Tuning a minibinder against a bacterial SCP2 domain

The target was a bacterial SCP2 domain-containing protein, and the sequence used here may represent just one domain of it. Its binding site spanned helices, a short stretch of strand and the adjoining loops, a surface rich in methionine with several positively charged side chains.

Target sequence: MAKFMSTEWIRLVGKQWDTHPEIQKDLKNFNATWEYYIEDRPDIPHVMLFCKAGKVIYAGPSDGRRRDFIMWTSMDNWKKILSGEMSGKAALMTRKLKFKGSMMTAMKYMTPFNIHLSILGEIPVDFDI

The binder was a 63-residue miniprotein that met this site with two helices.

Starting binder sequence: PPLTPAQKRRRYDEALAIVAAADPRIEELEAELDARGGRSAEIRAEIDALYMIKNGLFFAVQQ

Modelled complex:
Amino acid sequence: MAKFMSTEWIRLVGKQWDTHPEIQKDLKNFNATWEYYIEDRPDIPHVMLFCKAGKVIYAGPSDGRRRDFIMWTSMDNWKKILSGEMSGKAALMTRKLKFKGSMMTAMKYMTPFNIHLSILGEIPVDFDI
Amino acid sequence: PPLTPAQKRRRYDEALAIVAAADPRIEELEAELDARGGRSAEIRAEIDALYMIKNGLFFAVQQ
Repeated sequence: MAKFMSTEWIRLVGKQWDTHPEIQKDLKNFNATWEYYIEDRPDIPHVMLFCKAGKVIYAGPSDGRRRDFIMWTSMDNWKKILSGEMSGKAALMTRKLKFKGSMMTAMKYMTPFNIHLSILGEIPVDFDI
Repeated sequence: PPLTPAQKRRRYDEALAIVAAADPRIEELEAELDARGGRSAEIRAEIDALYMIKNGLFFAVQQ
């Protein structure tokens, strides 16, 4: 099991993105960074993905580059979302999962973004961090 | 009955227009909230409401 928000964890997230056929269906023009963090654990470094032409070419600690999409919430809410107790959709609609980024771009790529959100909890994760 | 392709496009275009109008308003409110050191429940509630609208539209147009 990967420790939550570790380099190992974000590399597994990137693997989900790179290997999921419905995420990858039409992403040739998608170039973006995703950043993720735990709102109430500032001691834990932020992690990021950098996608170029739809593929993840960096997965690791945030390195100061432009952040196109950011998702964050409390540790307790992350646990609920990743366990399936709270759906990612419900969490976003109630602001229990916070999101910043171009919603126009998110709507353009809504199928891969929805799948990404729905499968994050499939990664075996250790929350003792 | 399911929406036609034309109805789905119209809903998508209407959602885009709302999102395009909301994004600059959120940016203004976030700057005002930051200028107040994060200390305005009214500004925070307005930001939250706008994000709830945007996120709701994101999911609504996918049906």

All structures and outcomes described here came from computational predictions, not from measurements. Each trial made one mutation in the best design so far, called the template, and was judged against it. Only improvements were carried forward.

Following V61R in trial 1, the target was predicted to be bound worse than by the template. V61, on the binder's second helix, had only grazed the target's M107 and M110. A charged arginine may have been a poor neighbour for those methionines, but the variant could not be placed reliably on the target, so the cause remained uncertain.

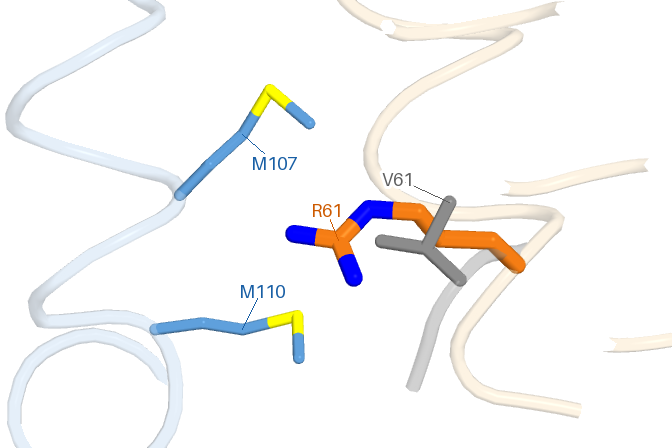
V61R beside target residues M107 and M110, with the old side chain in gray, the new one in orange and the target's residues in blue. Each close-up shows one of several predicted models, with close polar atoms joined by dashes; the text goes by what most predictions agree on, which may be fewer bonds.

In trial 2, F59Q yielded a binder expected to grip the target less firmly than the template. F59, also on the second helix, had rested against the target's K89, L92 and M93. No dependable arrangement emerged with glutamine, although a smaller, polar side chain would plausibly cover this largely hydrophobic patch less well.

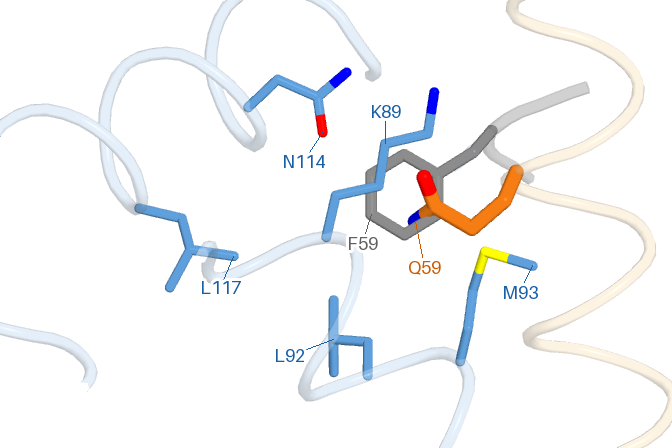
F59Q with target residues K89, L92, M93, N114 and L117.

The N55F variant of trial 3 was predicted to bind far more avidly than the template. On the second helix, N55 had touched the target's L92 and hydrogen-bonded to its backbone. Phenylalanine gave up that bond but reached L92, M93, F99 and M103, while the binder's Y51 gained a hydrogen bond to the backbone of F99. Filling this hydrophobic cluster apparently outweighed the lost bond, and N55F entered the template.

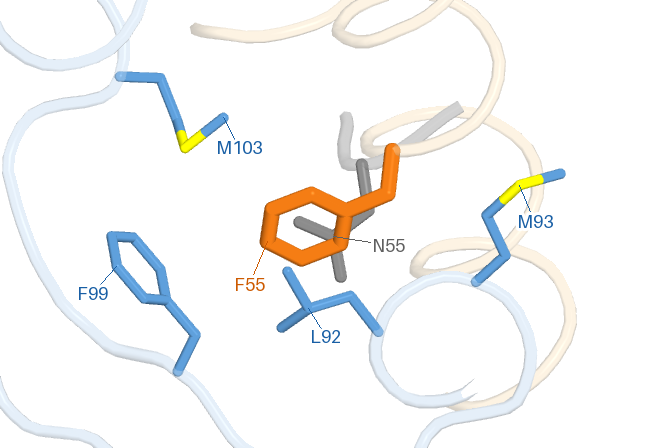
N55F among target residues L92, M93, F99 and M103.

After F58Y in trial 4, modelled binding was better than the template's. One helical turn beyond F55, the binder's F58 had contacted the target's M103, A106, M107, M110 and F113. Tyrosine kept all but F113, and it also touched and hydrogen-bonded to N114. Its hydroxyl probably added a polar anchor while the ring stayed among the methionines. F58Y was carried forward alongside N55F.

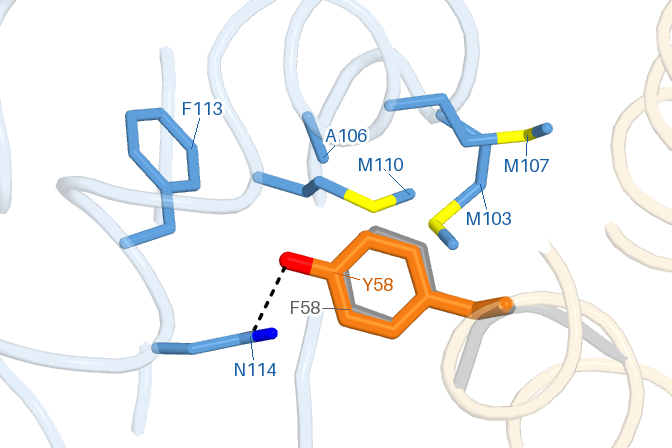
F58Y with target residues M103, A106, M107, M110, F113 and N114.

Y51W, in trial 5, gave a binder with a far weaker predicted grip than the template. On the second helix, Y51 had lain against the target's R95 and K98 and hydrogen-bonded to the F99 backbone. Tryptophan touched these residues but bonded to the L92 backbone instead. The binder's I47 also lost the target's R95, and its M52 lost both packing and a backbone hydrogen bond with M93, suggesting that the larger ring unsettled its neighbours.

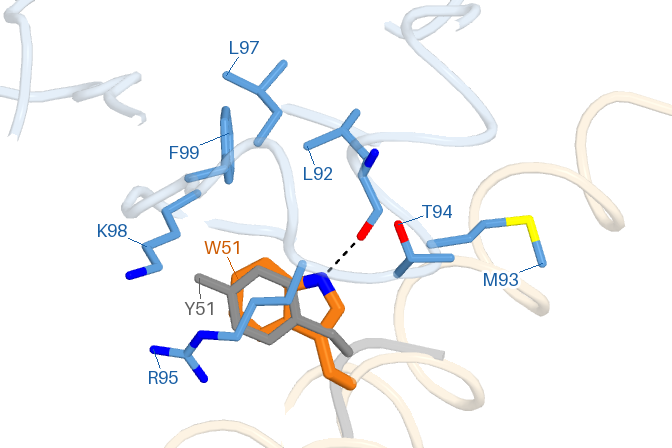
Y51W near target residues L92, R95, K98 and F99.

The Y51F variant of trial 6 was expected to bind less avidly than the template. Lacking the hydroxyl, phenylalanine kept contact with the target's R95 but lost K98 and the bond to F99. The binder's D23 gained a hydrogen bond to the target's M103 backbone, while I47, M52 and F59 of the binder each lost an interaction. Tyrosine seemed to offer both a suitable size and a useful hydrogen-bond donor.

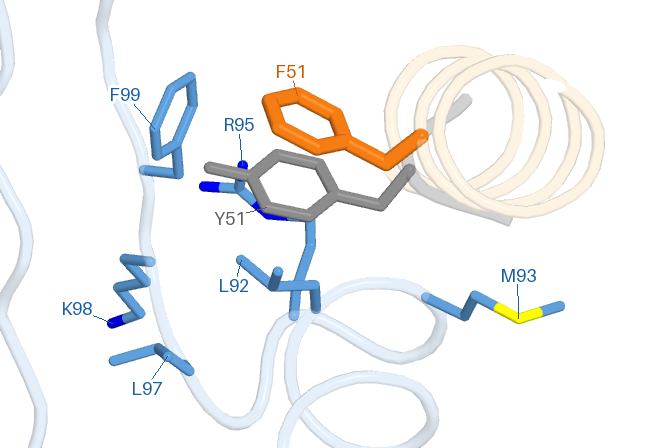
Y51F near target residues L92, R95, K98 and F99.

Following F59I in trial 7, the target was predicted to be bound far worse than by the template. Isoleucine still met the target's K89 and M93 but no longer reached L92. Contacts shifted elsewhere too, with gains at binder positions 12, 20 and 30 and losses at 47, 51 and 52. A shorter, branched side chain apparently could not span the patch as the flat ring had.

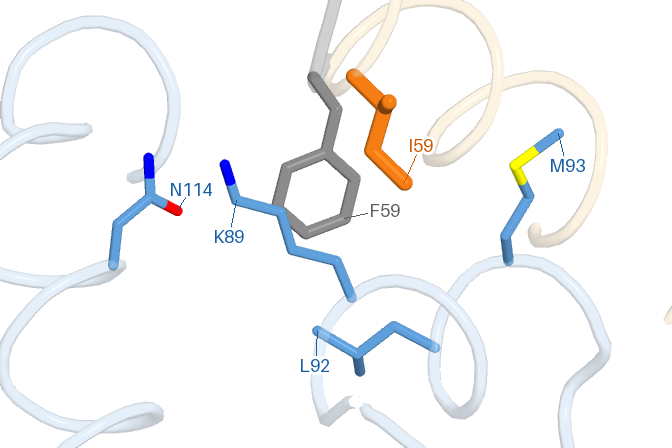
F59I with target residues K89, L92, M93 and N114.

In trial 8, G56M produced a binder computed to hold the target less firmly than the template. G56, on the second helix, had only brushed the target's M93, and methionine did no more. The binder's Y12 and E30 gained contacts, but its I47 lost R95 and its Y51 lost K98 and the bond to F99. The extra bulk may have shifted the binder without adding useful packing of its own.

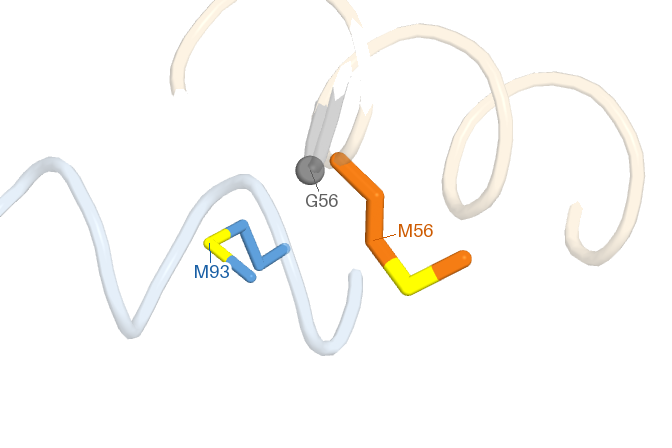
G56M beside target residue M93.

The Y12M variant of trial 9 was predicted to bind about as well as the template. At this position on the binder's first helix, both side chains leaned on the target's M107, suggesting that the contact did not require a ring. The binder's Y58 traded packing against N114 for a hydrogen bond to the target's A106 backbone. The template kept Y12.

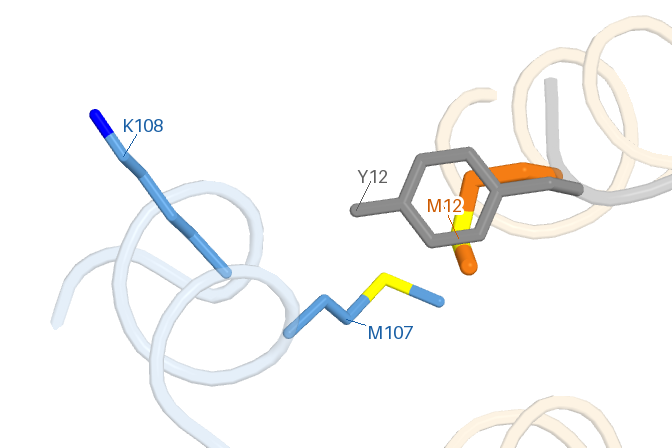
Y12M beside target residues M107 and K108.

With F59V in trial 10, predicted binding fell far below the template's. Like isoleucine, valine retained the target's K89 and M93 but missed L92, and this time the binder's Y51 lost its bond to the target's F99. The result supported the idea that short side chains branching close to the backbone fitted position 59 poorly.

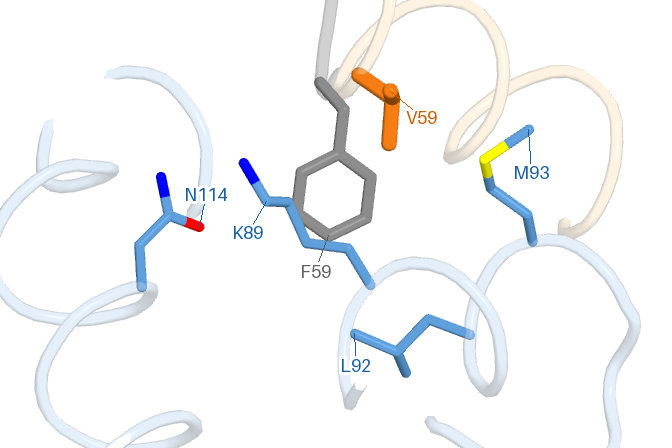
F59V with target residues K89, L92, M93 and N114.

F55R, in trial 11, yielded a binder expected to grip far less firmly than the template. F55 had nestled among the target's L92, M93, F99 and M103, whereas the arginine variant had no trustworthy modelled placement. The cost of burying a charge in that hydrophobic cluster was a plausible explanation.

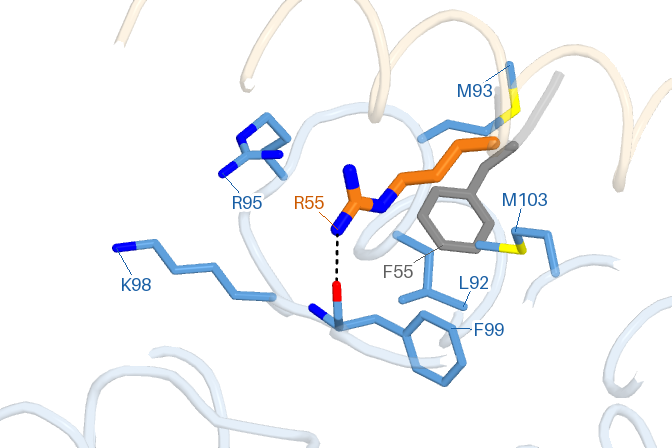
F55R among target residues L92, M93, R95, K98, F99 and M103.

The F55Y variant of trial 12 was computed to bind far less avidly than the template. Tyrosine kept the target's L92, M93 and F99 but lost M103, and the binder's F59 parted from M93. The same hydroxyl that had helped at position 58 was probably hard to accommodate in these nonpolar surroundings.

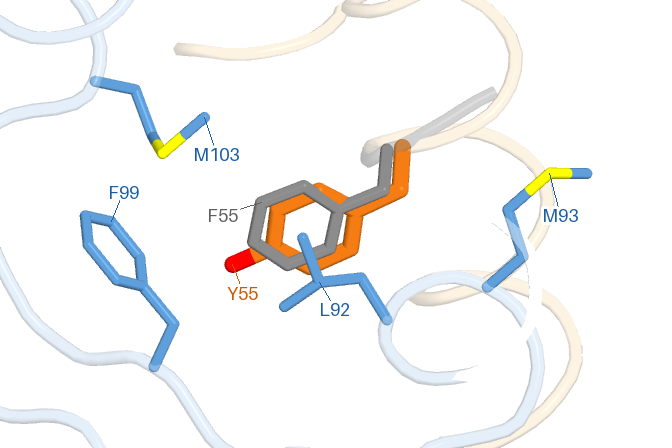
F55Y among target residues L92, M93, F99 and M103.

Following F59Y in trial 13, the target was predicted to be bound about as well as by the template. Tyrosine preserved the contacts with the target's K89, L92 and M93. Set beside glutamine, isoleucine and valine, it suggested that the aromatic ring mattered here and that a hydroxyl was merely tolerated. F59 stayed in the template.

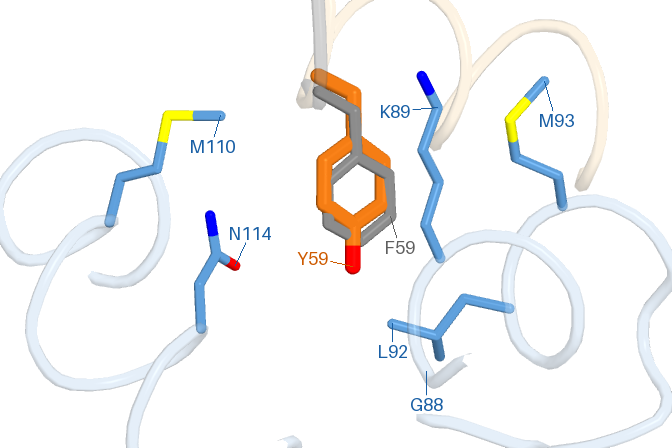
F59Y with target residues G88, K89, L92, M93, M110 and N114.

In trial 14, Y58V gave a binder whose modelled grip was far weaker than the template's. Valine touched only the target's M107 and M110, giving up M103, A106 and N114, hydrogen bond included. It was presumably too short to bridge the surface that either aromatic residue had covered.

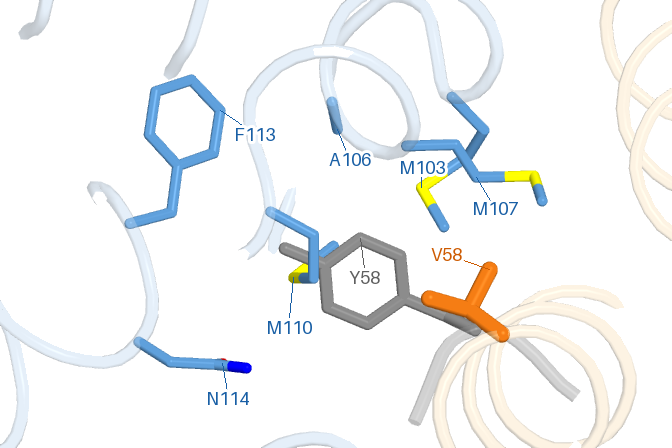
Y58V with target residues M103, A106, M107, M110, F113 and N114.

The A22L variant of trial 15 was expected to bind about as well as the template. Neither alanine nor leucine made a lasting contact with the target from this spot on the first helix, so the added hydrophobic surface probably had nothing to engage. The mutation was not kept.

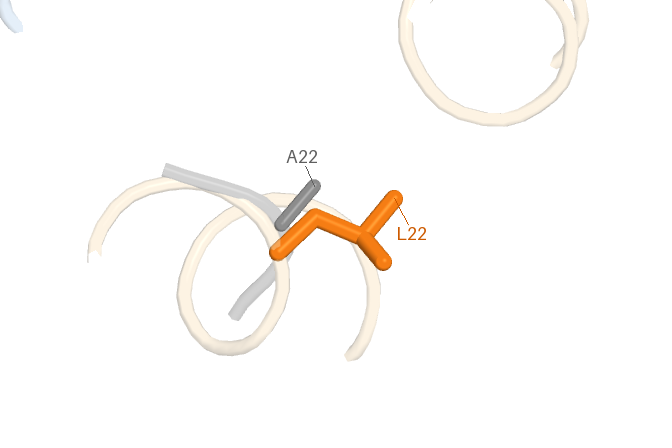
A22L, with no target residue close enough to be drawn.

After K54A in trial 16, the target was predicted to be bound better than by the template. Both lysine and alanine touched the target's M103 from the second helix, so the contact changes lay elsewhere. The binder's Y12 gained a hydrogen bond to the M107 backbone, and its V19 and A20 reached M104, although I47 lost R95 and Y51 lost K98 and its bond to F99. Removing a long, positive side chain may have let the binder settle against this positively charged site. Similar shifts had accompanied poorer variants, however, so the contacts alone did not explain the gain. K54A was kept.

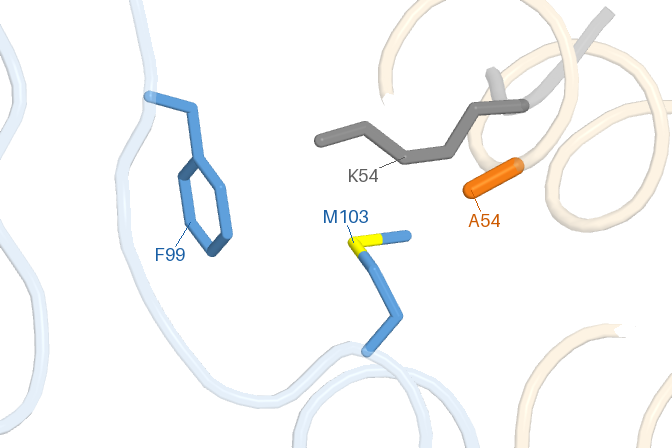
K54A beside target residues F99 and M103.

The best design overall was K54A/N55F/F58Y. It was predicted to bind far better than the starting binder, and its interface was modelled with confidence.

Final binder sequence: PPLTPAQKRRRYDEALAIVAAADPRIEELEAELDARGGRSAEIRAEIDALYMIAFGLYFAVQQ

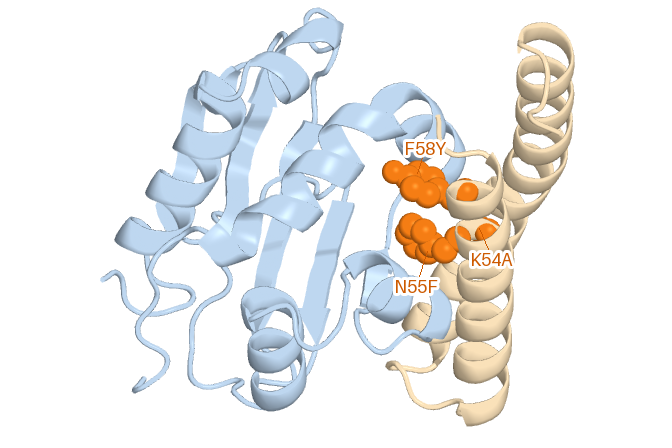
The whole final complex, with the target in pale blue, the binder in pale orange and the side chains that differ from the start as orange spheres.

Against this target, the predictions favored a group of aromatic side chains on the binder's second helix. Position 55 did best with phenylalanine, set among the target's L92, M93, F99 and M103. Position 58 preferred tyrosine, with its ring against the methionines and a hydrogen bond to the target's N114. Position 59 accepted phenylalanine or tyrosine, either of which spanned the target's K89, L92 and M93. Position 51 favored tyrosine, which in the final design hydrogen-bonded to the target's backbone at G101 instead of F99. Beside these rings, position 54 did better with a small, neutral alanine than with lysine.

Around that core, the binder's Y12, L16, V19 and A20 covered the target's M103, M104 and M107, with methionine serving about equally well at position 12. The binder's D23 hydrogen-bonded to the target's S102 and nearby backbone, D48 formed a salt bridge with R95, and Q62 hydrogen-bonded to N114, though no trial tested these polar positions.

The predictions argued against replacing the rings at binder positions 58 and 59 with smaller side chains, putting a polar group or charge at 55, and enlarging the ring or removing the hydroxyl at 51. They also disfavored methionine at 56 and arginine at 61, two positions that had scarcely reached the target.